# Side-chain changes in a minibinder against a HEPN domain protein

The target was a HEPN domain-containing protein from Gammaproteobacteria, and the binder was a 75-residue helical miniprotein. All structures and binding outcomes here were computed predictions, and none was measured experimentally.

Target sequence: MGSNENLENLLRSGGLKAEPPDRKECEGLMRSAMDRLKDAQTASLSFASRFDLAYNAAHGLALTALRLSGFRSDKRYLVFQCLVHTADVSKVQVRLFALCHERRNLAEYEGYMDEDEALLAQLLESAAQLLARVQEQMGEL

Starting design: EEFSETEREILRLLEDDPPEVLYDMFKDFLGDIGDFGDFKDPEEFSPVFNSFIEMFKEIYSDEEIEALLRKLRER

The two are predicted to dock like this:
């Protein structure tokens, strides 16, 4: 996985931390995300539960891509933003993940979530596509 | 560039994408660097601030970035 000039600038300026990839850690993160995606398709769960599972799967996969690229961050928005470089994710899908992060944050604050099934469907689809990209990257070492 | 079918569906969802998402994301980034000072002068931007702005420019339009900068200046 090659680095990008914007990622290197974030590293030099302190926006990202450097940390060598750890295959065992990354395999664990990916496996956890796969389990969450499977669980998120359980129709008997509430919308909020399915959304939270799908969102956390997407975040875990985005973190896996960042870790495979040799960086670390605890900033969830930044982890998603880096996906254009860490997993070649389109800017449109990155904006979807950012929207989902905001919706999850609002739900935690307000105690309920607007049940936008179209958003959840796109989150699930985008997370599944991200999983496929991360699996390819894991195979490449 | 042309958008895939999935991207077109996402774009419809993003049509009402609130400006607050970009602002909240930027505040999250800036939490680590503390007070970010006067944003009226681009030559006063810190290296980390500039790096975030360049990252945002890969995803958001120039108009959206300028709106963000205006909102930051109003604080």
């Amino acid at each position: 996985m090659g680095s990008n000039e914007n990622l290197e600038n974030l590293l030099r300026s302190g926006g990202l931390k450097a940390e060598p990839p750890d295959r065992k850690e990354c395999e664990g993160l990916m496996r956890s995300a796969m389990d969450r995606l499977k669980d998120a398709q359980t129709a008997s769960l509430s919308f909020a539960s399915r959304f939270d599972l799908a969102y956390n799967a997407a975040h875990g996969l985005a973190l896996t891509a960042l870790r495979l690229s040799g960086f670390r961050s605890d900033k969830r928005y930044l982890v998603f933003q880096c996906l254009v470089h860490t997993a070649d994710v389109s800017k449109v899908q990155v904006r979807l993940f950012a929207l989902c992060h905001e919706r999850r944050n609002l739900a935690e604050y307000e105690g309920y979530m607007d049940e936008d099934e179209a958003l959840l469907a796109q989150l699930l689809e985008s997370a599944a596509q991200l999983l496929a990209r991360v699996q390819e990257q894991m195979g490449e070492l | 560039e042309e958008f895939s079918e999935t991207e077109r569906e996402i774009l419809r969802l993003l049509e009402d994408d609130p400006p607050e998402v970009l602002y909240d994301m930027f505040k999250d980034f800036l939490g680590d660097i503390g007070d970010f000072g006067d944003f009226k002068d681009p030559e006063e931007f810190s290296p980390v601030f500039n790096s975030f702005i360049e990252m945002f420019k890969e995803i958001y339009s120039d108009e959206e970035i300028e709106a963000l900068l205006r909102k930051l200046r109003e604080r």

Binder helix 1 lay against target V92, L96, L119 and Q122. Helix 2 crossed target Y77, Q81 and A98, helix 3 ran from target S13 toward H85 and R95, and helix 4 added a salt bridge. Each mutant was compared with the working design, the best sequence up to that point.

## 1. F52L

F52L scored level with the starting design and was not kept. In binder helix 3, leucine packed against target L10 just as phenylalanine had, suggesting that this contact did not need an aromatic ring.

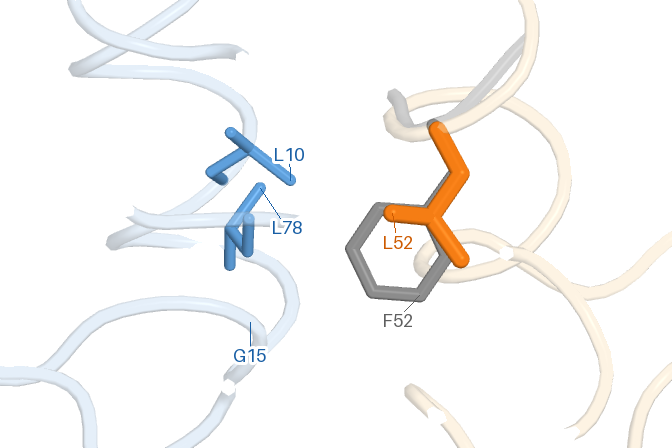
F52L beside target L10, G15 and L78, with the old side chain gray, the new one orange and target residues blue. Throughout, dashed lines are the polar contacts of just the one model drawn; the text counts only contacts that most of the models share.

## 2. E64Q

E64Q was predicted to be tolerated, without gain, so glutamate stayed. The neutral amide gave up the salt bridge from binder helix 4 to target R95 and only grazed the arginine. That charge pair apparently contributed little.

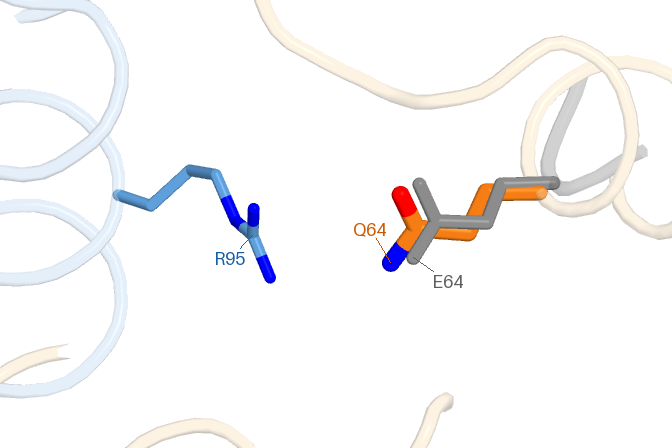
E64Q beside target R95.

## 3. F3Y

With F3Y the modelled interaction was essentially unchanged, and the mutant was set aside. Either ring, in the loop before binder helix 1, rested on target V92, and the added hydroxyl found no hydrogen-bond partner on the target.

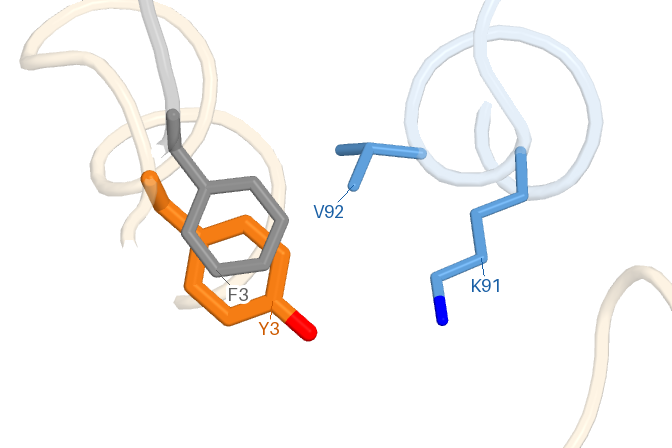
F3Y near target K91 and V92.

## 4. E58I

E58I scored about the same as the working design and was not adopted. The glutamate in binder helix 3 had hydrogen-bonded to target N6 and H85, whereas isoleucine simply leaned on N6. Those bonds seemed dispensable, or were offset by new packing.

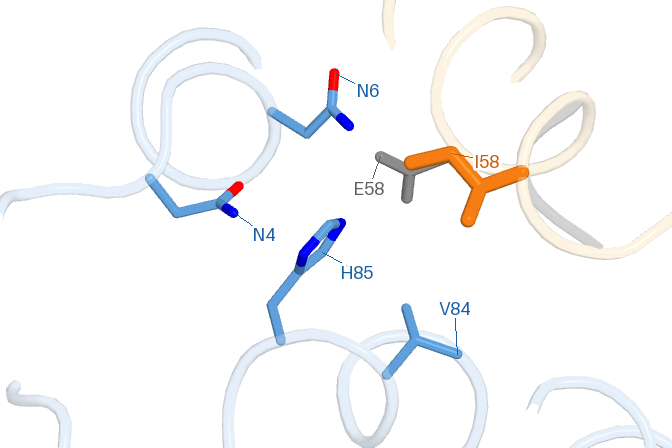
E58I with target N6, V84 and H85.

## 5. D28E

D28E scored above the working design and replaced it. The side chain, in binder helix 2, stayed against target Y77 and gained a hydrogen bond to target H101, probably because the extra methylene gave the carboxylate enough reach. Elsewhere, binder D32 gained a hydrogen bond to target Y77 and binder F52 settled against Y77 and L78, while binder F29 left L78.

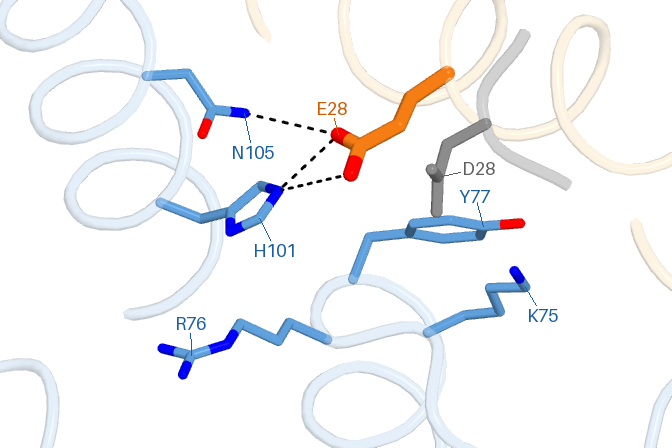
D28E among target Y77, H101 and N105.

## 6. L14T

L14T weakened the modelled interaction and was dropped. From the loop after binder helix 1, leucine had covered target R95 and L99, but threonine reached only L99. Binder L13 also lost target L119. A short, polar side chain likely made a poor substitute against the aliphatic stem of the arginine.

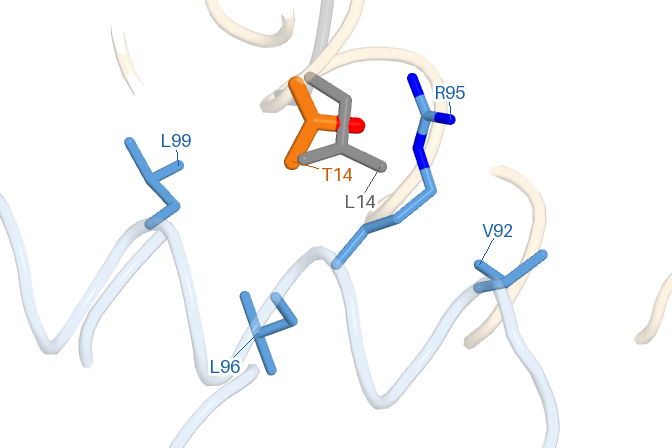
L14T facing target R95, L96 and L99.

## 7. V21A

V21A made no appreciable difference to predicted binding, and valine was retained. In binder helix 2, it had sat against target A98, L99 and E102, while alanine only brushed the last two. This packing appeared to matter less than its extent suggested.

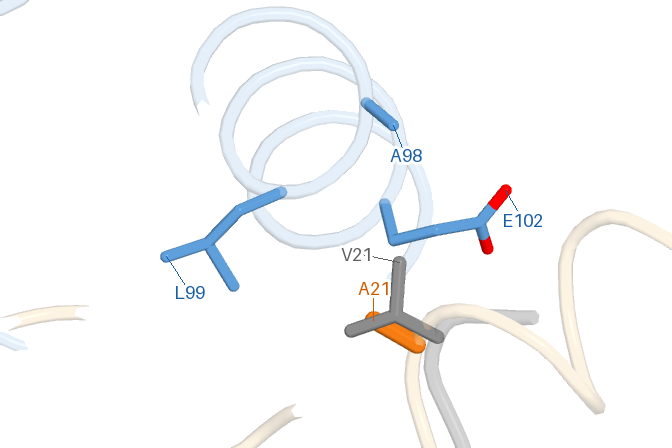
V21A opposite target A98, L99 and E102.

## 8. M25V

M25V was predicted to be damaging and was discarded. Methionine in binder helix 2 had spanned target Y77 and Q81, but valine, probably too short, held only Y77. The salt bridge from binder D32 to target K75 also disappeared, as did the contact of binder F52 with Y77.

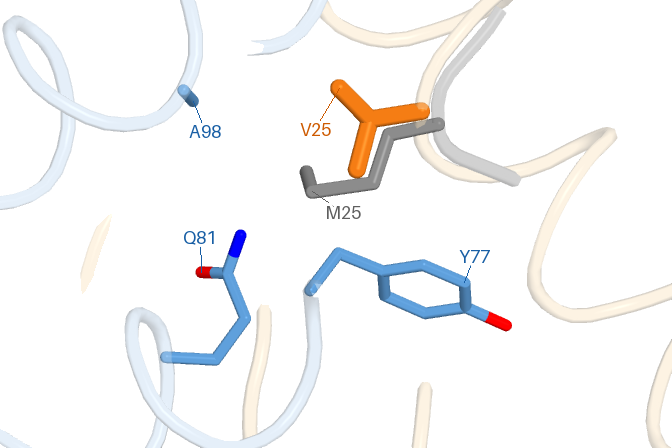
M25V with target Y77, Q81 and A98.

## 9. M25Y

M25Y scored below the working design, so methionine stayed. Tyrosine kept target Y77 and Q81, added A98 and H101, and hydrogen-bonded to the Y77 backbone, although binder F52 lost target L10. The richer contacts did not explain the outcome. Possibly a rigid ring fitted this space less comfortably than a flexible chain.

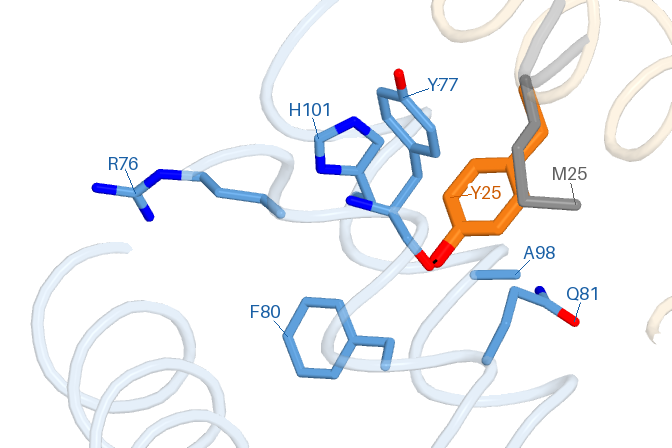
M25Y among target Y77, Q81, A98 and H101.

## 10. E20D

E20D was neutral in the prediction and was not carried forward. Both acids, in binder helix 2, made only glancing contact with target E102, so shortening the side chain had little to disturb.

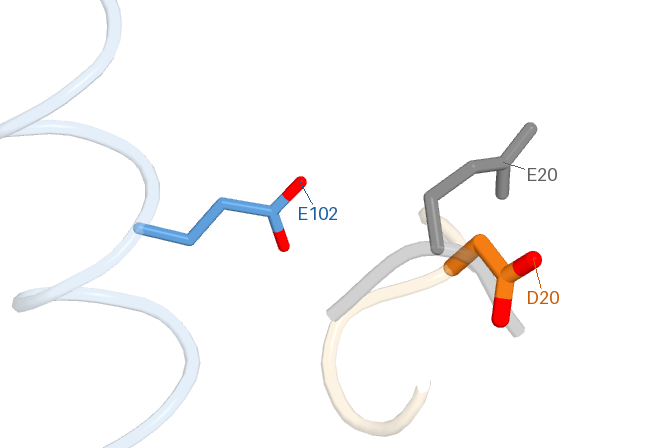
E20D near target E102.

## 11. F56Q

F56Q made the modelled interaction far stronger and joined D28E in the working design. Phenylalanine in binder helix 3 had pressed against target Q81, and glutamine hydrogen-bonded to it instead. The likely benefit was that the target's amide now had a polar partner in place of a nonpolar ring. Neighbouring binder M55 also exchanged target H85 for Q81 and C82, while binder F52 lost target L10.

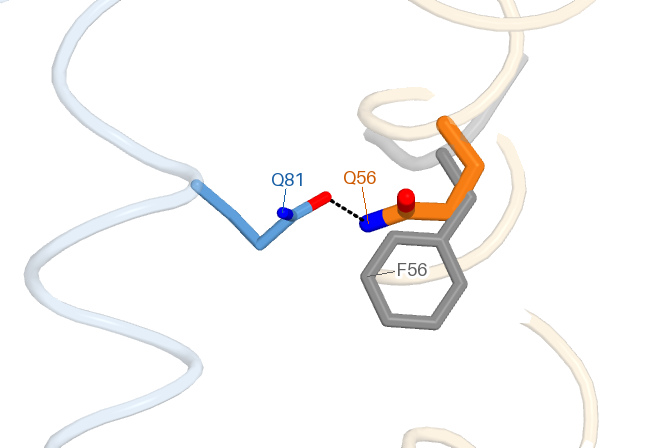
F56Q beside target Q81.

## 12. L13R

L13R scored far below the new working design and was rejected. Leucine in binder helix 1 had nestled against target A118, L119 and Q122. Arginine touched target L99 and L119, formed a salt bridge with D116 and hydrogen-bonded to Q122, but brought its positive charge close to target R103. Repulsion and altered packing may have outweighed the new bonds, with binder M55 also losing target L10, Q81 and C82.

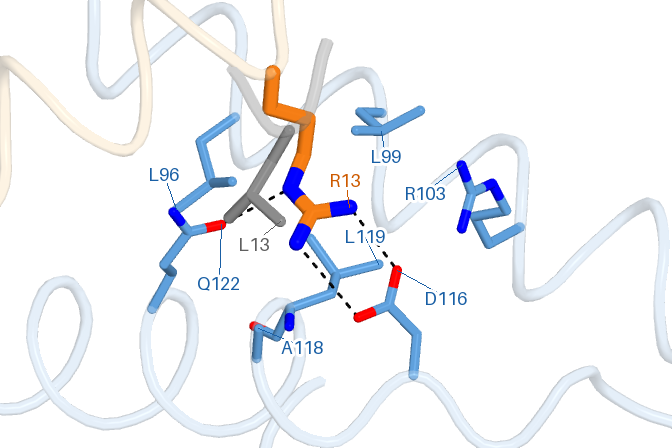
L13R among target R103, D116, L119 and Q122.

## 13. M25L

M25L was predicted to be severely damaging and was not kept. Like valine, leucine retained target Y77 but lost Q81. Binder M55 also came away from target Q81 and C82, and binder I59 from target V84. Together, the valine, tyrosine and leucine mutants suggested that the site suited the long, unbranched shape of methionine.

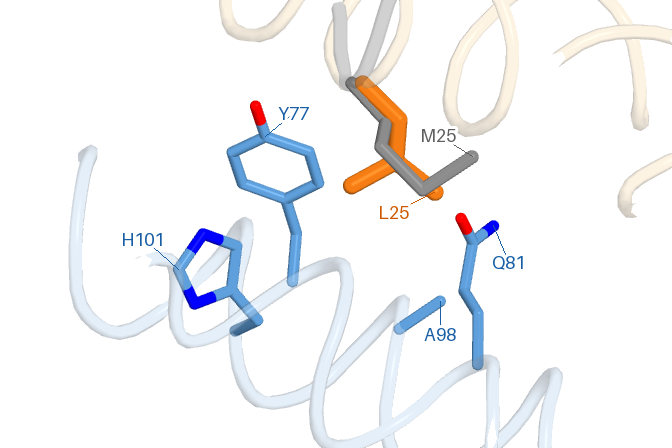
M25L with target Y77, Q81, A98 and H101.

## 14. P47F

The modelled interaction got weaker with P47F, and proline was retained. In binder helix 3, proline had scarcely reached target S13, whereas phenylalanine lay across N9, R12 and S13. The ring may have unsettled nearby binder S51, which lost its hydrogen bond to the target N9 backbone and its contact with L10. The salt bridge to target K75 also passed from binder D32 to D35.

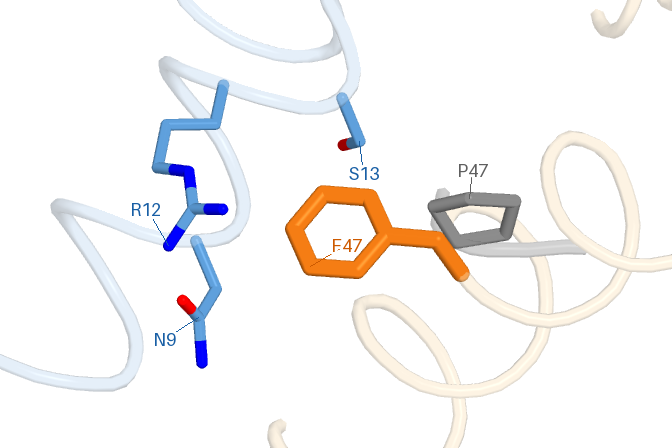
P47F beside target N9, R12 and S13.

## 15. S51V

S51V scored below the working design and was dropped. Valine preserved the packing of binder helix 3 against target N9 and L10 but, lacking a hydroxyl, lost the hydrogen bonds to the N9 backbone and to S13. Those bonds probably helped seat this part of the helix.

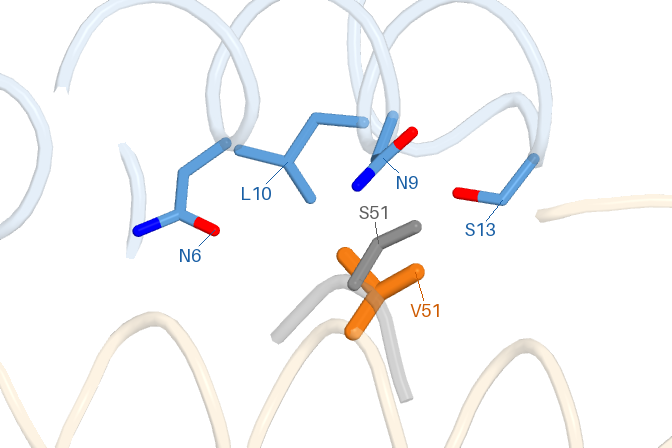
S51V facing target N9, L10 and S13.

## 16. V48A

V48A left the modelled interaction far weaker, so valine stayed. In binder helix 3 it had rested on target S13, which alanine hardly reached. That local loss seemed small for so large an effect. Binder M55 also moved from target Q81 and C82 back to H85, which suggested a wider shift in how the helix sat.

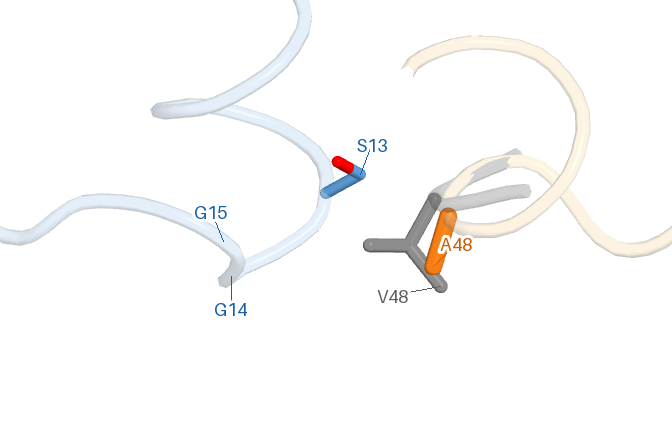
V48A near target S13, G14 and G15.

## The final design

The best design carried D28E+F56Q. It scored far above the starting design, and its interface was predicted with confidence. In this model, binder E28 hydrogen-bonded to target N105 as well as H101.

Final sequence: EEFSETEREILRLLEDDPPEVLYDMFKEFLGDIGDFGDFKDPEEFSPVFNSFIEMQKEIYSDEEIEALLRKLRER

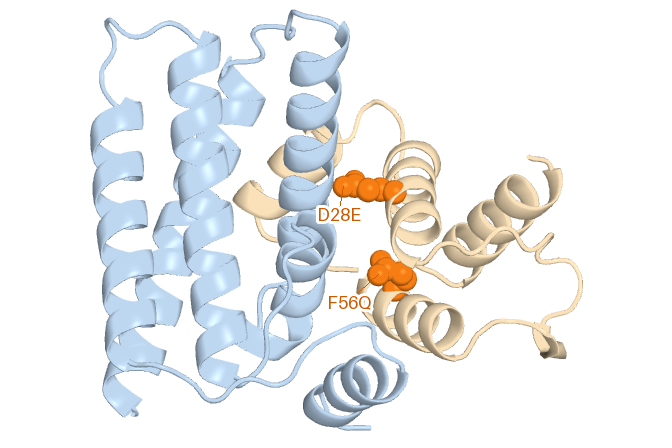
The final complex, with the target pale blue, the binder pale orange and the side chains from D28E+F56Q as orange spheres.

## What this target wants from a binder

The predictions favored polar side chains placed to reach the target's polar groups: glutamine at binder position 56 for target Q81, glutamate at 28 for target H101 and N105, and serine at 51 for target N9 and S13. Around these, they favored closely fitting nonpolar residues: leucines at binder positions 13 and 14, flexible methionine at 25 across target Y77 and Q81, and valine at 48 against target S13. Binder positions 3, 20, 21, 52, 58 and 64 each tolerated the one substitution tried, though 52 was tested before it moved onto target Y77 and L78.

The predictions disfavored shrinking binder residues 14 or 48, removing the hydroxyl at 51, putting arginine at 13 near target R103, using branched or aromatic residues at 25, and adding a bulky ring at 47. Extra contacts alone were a poor guide, since several larger side chains touched more of the target while predicted binding fell.